# Nanobody variants against a glutathione binding-like protein

The target was a glutathione binding-like protein from Chamaesiphon sp. VAR_48_metabat_403.

Target sequence: KLGDDGTLQDGYDLDRWMAFLTGDVHPAFCPFFMTARYSTDSSELTKQSIKEASYKLIDRVYQHLDRHLEGKDYVVGNRRTIADAYAFAMIRWGNSLPTGLVNYPNLDRFYHHWREDEGVKRAMEQQQIH

Starting nanobody, numbered sequentially rather than by an antibody scheme: QVQLVESGGGLVQAGGSLRLSCAASGSLSSFAMMGWYRQAPGKERELVAAILIGIGLTYYADSVKGRFTISRDNAKNTVYLQMNSLKPEDTAVYYCAAFLYSSKRFYWGQGTQVTVSS

Here is the predicted structure of the unmutated complex.
Amino acid sequence: KLGDDGTLQDGYDLDRWMAFLTGDVHPAFCPFFMTARYSTDSSELTKQSIKEASYKLIDRVYQHLDRHLEGKDYVVGNRRTIADAYAFAMIRWGNSLPTGLVNYPNLDRFYHHWREDEGVKRAMEQQQIH
Amino acid sequence: QVQLVESGGGLVQAGGSLRLSCAASGSLSSFAMMGWYRQAPGKERELVAAILIGIGLTYYADSVKGRFTISRDNAKNTVYLQMNSLKPEDTAVYYCAAFLYSSKRFYWGQGTQVTVSS
Repeated sequence: KLGDDGTLQDGYDLDRWMAFLTGDVHPAFCPFFMTARYSTDSSELTKQSIKEASYKLIDRVYQHLDRHLEGKDYVVGNRRTIADAYAFAMIRWGNSLPTGLVNYPNLDRFYHHWREDEGVKRAMEQQQIH
Repeated sequence: QVQLVESGGGLVQAGGSLRLSCAASGSLSSFAMMGWYRQAPGKERELVAAILIGIGLTYYADSVKGRFTISRDNAKNTVYLQMNSLKPEDTAVYYCAAFLYSSKRFYWGQGTQVTVSS
């Protein structure tokens, strides 16, 4: 019974934000990175159309996340959770958009805050080696 | 129902090593994330290390400063935490955690005690 992390709300919020990041944000990037999977037509016109649709999908989920992160350093509560690492990865991909993170000031701030984290730096170094 | 079974905890002297294992009841590809949290007496549970399986990124808390390495064996549906250069402050119950895509929920193991004596 004892040993819970404090509040049921924090645990519920963690599940909810992880679901959003993994089920909405991550899939919004799939047509952006894996464009050929979304068409049997390999023409450049079709590829560009799919990629442009992906910008709309990404914008929708990024606006939701940007609003949430206003004034916050953490996705859930006031403590580090795995949601922060996942959000960082998803936001990092935003730098590959034509306008980067210009339209998402809270995502940009969150990204720059977390990129200086030693755990994140080490994870990026390890991934580069592989 | 997802089951996560931790093993590998125990008592070790400072400077020593332990390897924790977390065996999942199903394929690791079913999870968006697997990783390790720990909770020391009187402290809040903290994230230690994780694999973001869908994107191939690993994460480590500052407190483990290159001493811990997370890895996986897909054939055994198992994630490992190699803990080197252990310090007394690493003493905690270590919990395996996983986020399942289909249920959109975290699942937690029962925890394994790691005790580092000076």

Every structure and binding outcome here was computed, not measured.

## CDR3 and CDR2 contacts

The first change was p.Phe106Ile in CDR3. The nanobody's Phe106 lay against the target's Leu14, Met18 and Ile82, and its backbone hydrogen-bonded to Asp15. What this change did, in the prediction, was leave binding as it was. Isoleucine kept these contacts except Met18, which the nanobody's Met33 picked up, perhaps compensating for the missing ring. The starting design remained the running best.

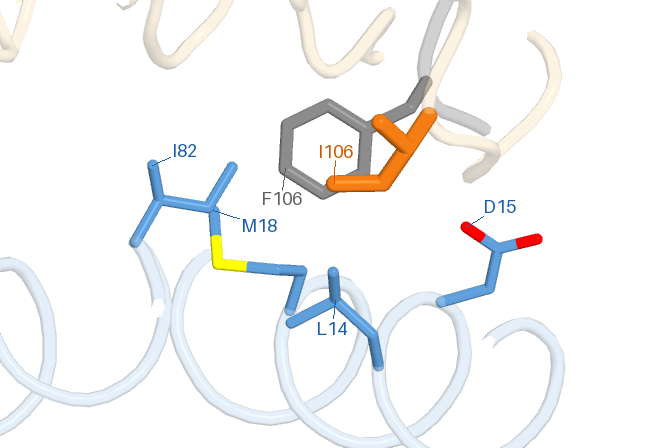
The p.Phe106Ile change, with the old side chain in gray, the new one in orange and target Leu14, Asp15, Met18 and Ile82 in blue. In every panel, a dashed line is a polar contact in that particular model; a bond that most other predictions lack is treated as absent in the text.

In CDR2, p.Gly54Ser replaced a glycine that only grazed the target's His26. It was best read as neutral for predicted binding and was not kept. Serine hydrogen-bonded to target Tyr86, and the nanobody's Lys65 gained a salt bridge with target Glu118. These polar contacts may have done little more than replace interactions with water.

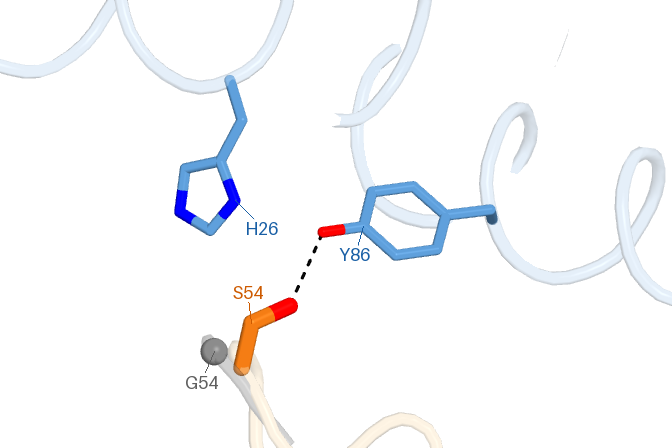
The p.Gly54Ser change with target His26 and Tyr86.

The p.Phe106Trp change enlarged the ring facing target Leu14, Met18 and Ile82. Against the target, this variant was predicted to perform worse than the running best, and it was dropped. The complex could not be modelled with confidence, but tryptophan may have been too bulky for the space.

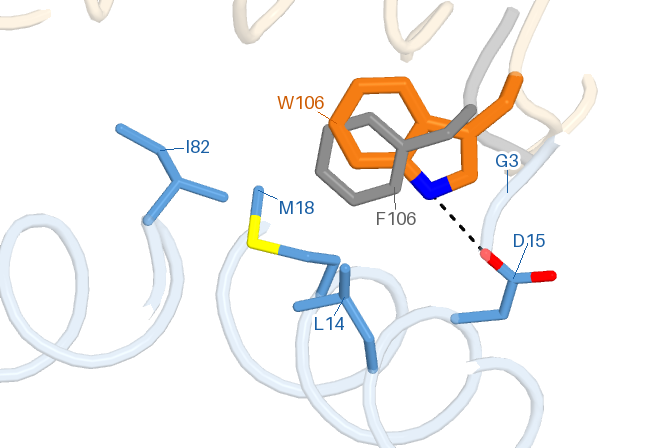
The p.Phe106Trp change with target Leu14, Asp15, Met18 and Ile82.

Next, p.Leu57Met altered a CDR2 residue that touched target Ala123 and Gln127. This essentially left computed binding unchanged, so leucine stayed. Methionine retained Ala123 and reached target Phe88 in place of Gln127, apparently an even trade.

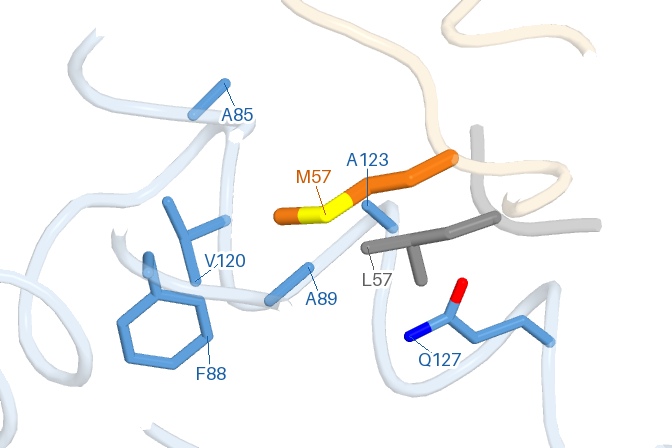
The p.Leu57Met change with target Phe88, Ala123 and Gln127.

With p.Leu57Tyr, an aromatic ring replaced the same leucine beside target Ala123 and Gln127. This counted as a neutral change for modelled binding and was not carried forward. Tyrosine left both partners for target Ala89, suggesting that no particular contact mattered much here.

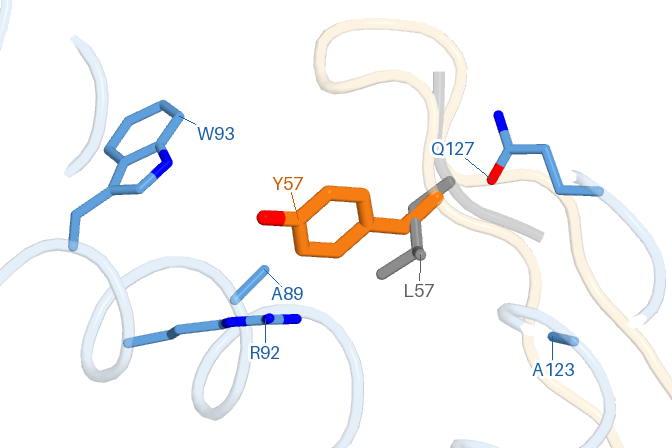
The p.Leu57Tyr change with target Ala89, Ala123 and Gln127.

## CDR3 along the target's Leu14–Thr22 stretch

The p.Phe106His change exchanged the ring lying on target Leu14, Met18 and Ile82 for a smaller, polar one. The variant was predicted to perform far worse than the running best and was discarded. No reliable binding arrangement emerged. Histidine's nitrogens would probably have lacked hydrogen-bond partners among those nonpolar side chains.

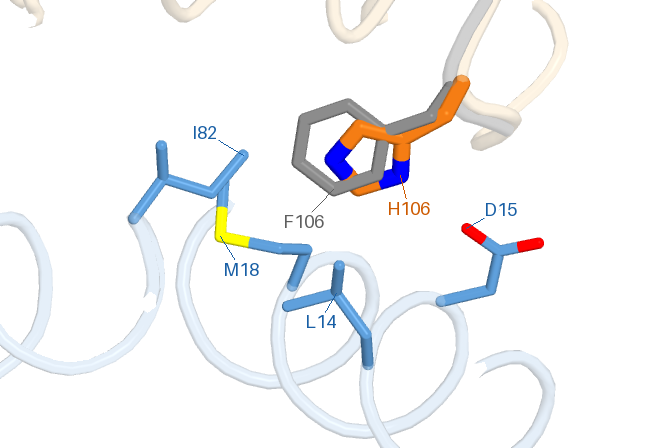
The p.Phe106His change with target Leu14, Asp15, Met18 and Ile82.

Also in CDR3, p.Phe99Val shortened a residue that covered target Met18, Ala19 and Thr22. Its effect was to reduce predicted binding sharply, and phenylalanine was retained. The variant's placement on the target was uncertain. Valine was probably too short to span a helical surface that a broad ring had covered.

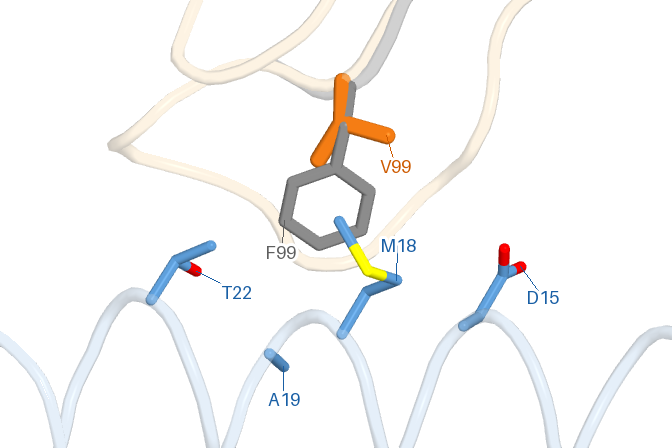
The p.Phe99Val variant laid onto the earlier design's pose, with target Met18, Ala19 and Thr22.

The p.Phe106Val change substituted a small, branched side chain for the ring contacting target Leu14, Met18 and Ile82. It amounted to a large upgrade in predicted binding and became the running best. Valine held Leu14, Ile82 and the backbone hydrogen bond to Asp15. The nanobody's Met33 gained target Met18, Ala85 and Tyr86, while its Ala50 and Leu52 lost target Ile82.

The smaller side chain may have let CDR1 settle closer. However, isoleucine at 106 had touched the same residues and caused much of the same rearrangement, so contacts only partly explained valine's advantage.

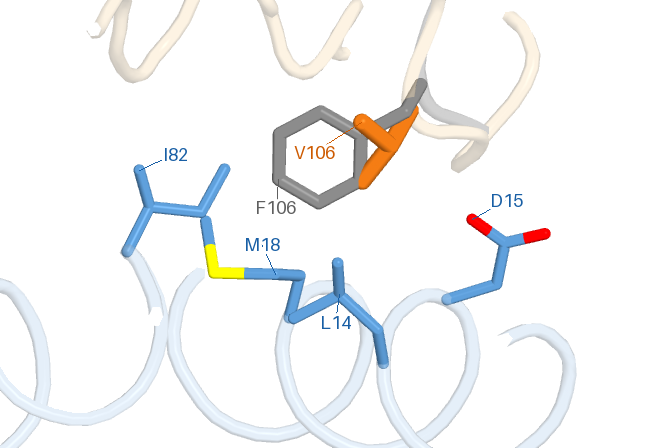
The p.Phe106Val change with target Leu14, Asp15, Met18 and Ile82.

On this Val106 background, p.Arg105Ile replaced a CDR3 arginine resting against target Asp15. The variant performed far worse than the running best in the calculations and was set aside. It yielded no dependable model of the complex. Losing a positive charge beside the aspartate was a plausible cause, although the arginine had shown no salt bridge.

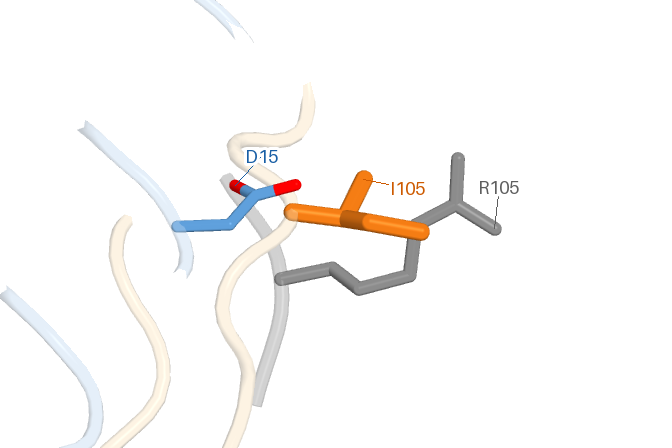
The p.Arg105Ile variant laid onto the earlier design's pose, with target Asp15.

## CDR1 and CDR3 around the target's Met18 and Asp15

In CDR1, p.Met33Ile changed a residue that now touched target Met18, Ile82, Ala85 and Tyr86. What it did was boost predicted binding, and the variant carrying Ile33 and Val106 became the running best. Isoleucine kept those partners except Ala85, so added contacts were not the explanation. Its stiffer side chain may have fitted this largely hydrophobic patch while giving up less freedom than flexible methionine.

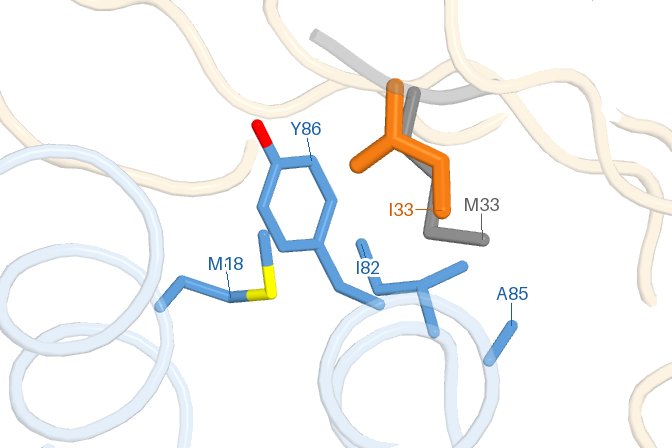
The p.Met33Ile change with target Met18, Ile82, Ala85 and Tyr86.

The p.Val106Asn change put an amide where valine touched target Leu14 and Ile82 and made a backbone hydrogen bond to Asp15. This was a major downgrade to modelled binding, so valine stayed. Asparagine kept Leu14 and the backbone bond and added a side-chain hydrogen bond to Asp15, but lost Ile82. A salt bridge between the nanobody's Lys65 and target Glu118, present in the running best, also disappeared. As with histidine, polarity seemed costly here, and the new hydrogen bond evidently did not compensate.

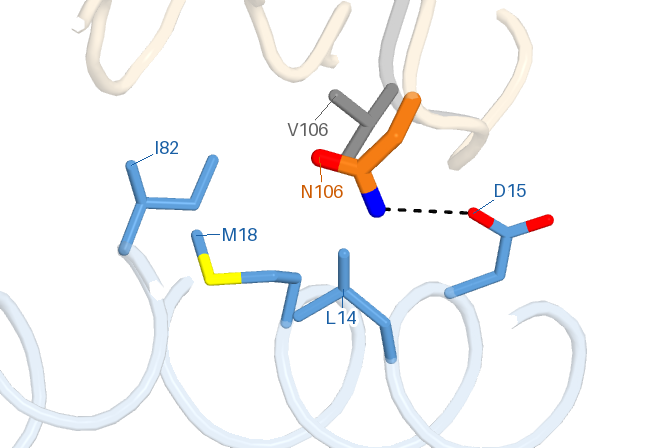
The p.Val106Asn change with target Leu14, Asp15, Met18 and Ile82.

With p.Phe99Tyr, a hydroxyl was added to the ring covering target Met18, Ala19 and Thr22. The variant was predicted to perform on par with the running best and was not adopted. Tyrosine preserved that coverage and hydrogen-bonded to the Ala19 backbone, while the nanobody's Lys104 lost touch with Ala19. Taken with the valine result, this suggested that the ring was what mattered.

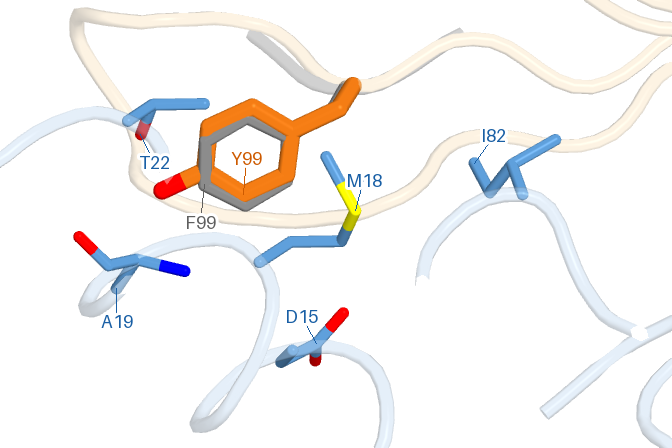
The p.Phe99Tyr change with target Met18, Ala19 and Thr22.

The p.Arg105Tyr change swapped the arginine beside target Asp15 for an aromatic residue. This cut expected binding severely, and arginine was kept. The bound arrangement could not be established with confidence. Both isoleucine and tyrosine lacked the positive charge, consistent with an electrostatic role, though arginine's length and flexibility could also have mattered.

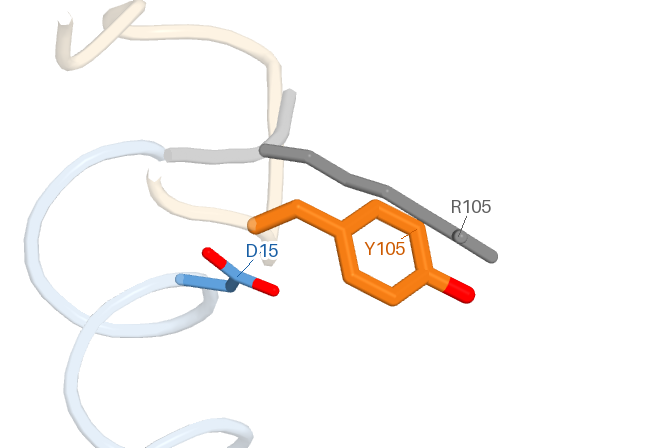
The p.Arg105Tyr variant laid onto the earlier design's pose, with target Asp15.

## CDR2 at the rim

The p.Gly56Tyr change replaced a CDR2 glycine that had no persistent contact with the target. It registered as neutral for predicted binding and was not retained. Tyrosine found no lasting partner either, probably explaining its lack of effect. The nanobody's Lys65 lost its salt bridge to target Glu118 without evident cost, suggesting that this bridge contributed little.

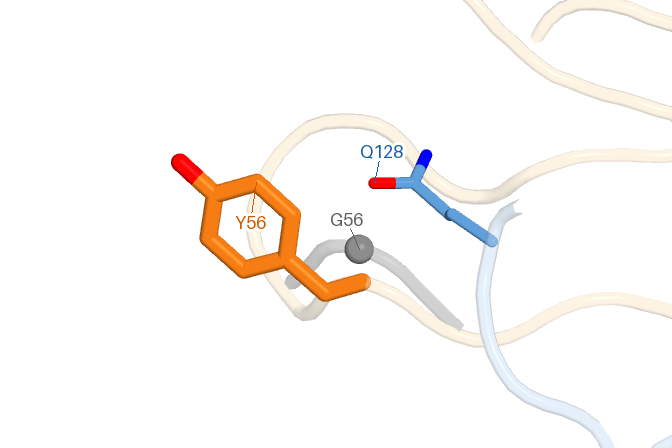
The p.Gly56Tyr change with target Gln128.

The p.Leu57Thr change shortened a CDR2 residue that, in the running best, lay against target Ala89 and Gln127. This variant was computed to perform about as well as the running best, which stayed in place. Threonine made no stable contact with the target, and the nanobody's Glu44 came near the like-charged target Asp5. As with methionine and tyrosine, the position appeared to contribute little.

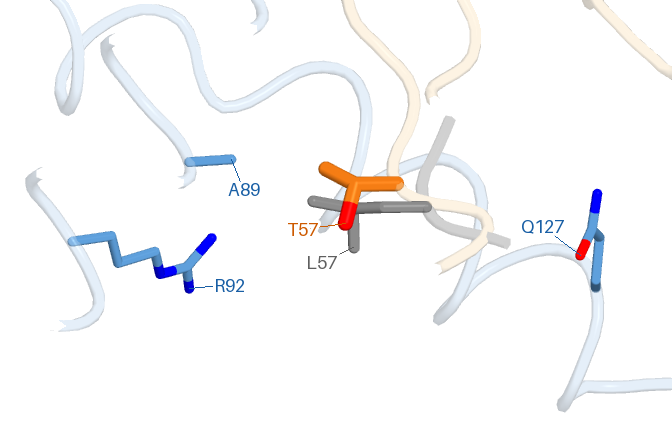
The p.Leu57Thr change with target Ala89, Arg92 and Gln127.

## The whole interface

The overall best design carried p.Met33Ile and p.Phe106Val. It was predicted to bind far better than the starting nanobody, and its interface was modelled with confidence.

Final sequence: QVQLVESGGGLVQAGGSLRLSCAASGSLSSFAIMGWYRQAPGKERELVAAILIGIGLTYYADSVKGRFTISRDNAKNTVYLQMNSLKPEDTAVYYCAAFLYSSKRVYWGQGTQVTVSS

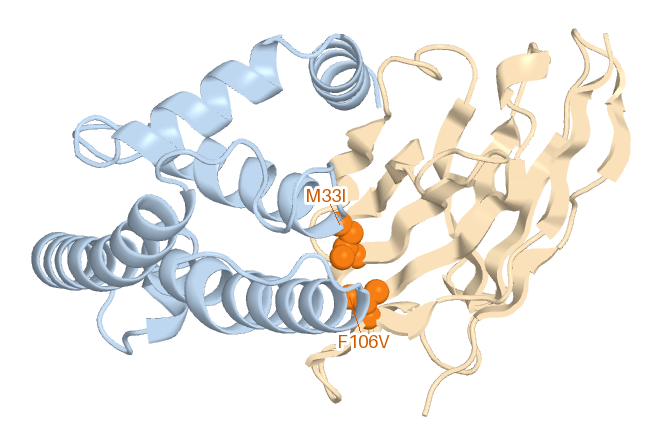
The final complex, with the target in pale blue, the nanobody in pale orange and the changed side chains Ile33 and Val106 as orange spheres.

The predictions favored close nonpolar packing on the target's Leu14, Met18, Ile82 and Tyr86. At nanobody position 106 they preferred small, hydrophobic valine, and at position 33, isoleucine over methionine. They also favored an aromatic ring at nanobody position 99 across target Met18, Ala19 and Thr22, and arginine at position 105 beside target Asp15.

The nanobody's framework residues Tyr37, Leu47 and Glu44 and its CDR2 residue Tyr59 also engaged the target's Arg79–Ile82 segment, but their importance was not tested. Nanobody positions 54, 56 and 57 tolerated the changes tried without predicted gain.

The predictions argued against polar or oversized side chains at nanobody position 106, a short side chain at 99 and uncharged, hydrophobic replacements at 105. None of the added hydrogen bonds came with better predicted binding, and both gains came from changing the shape of a nonpolar side chain.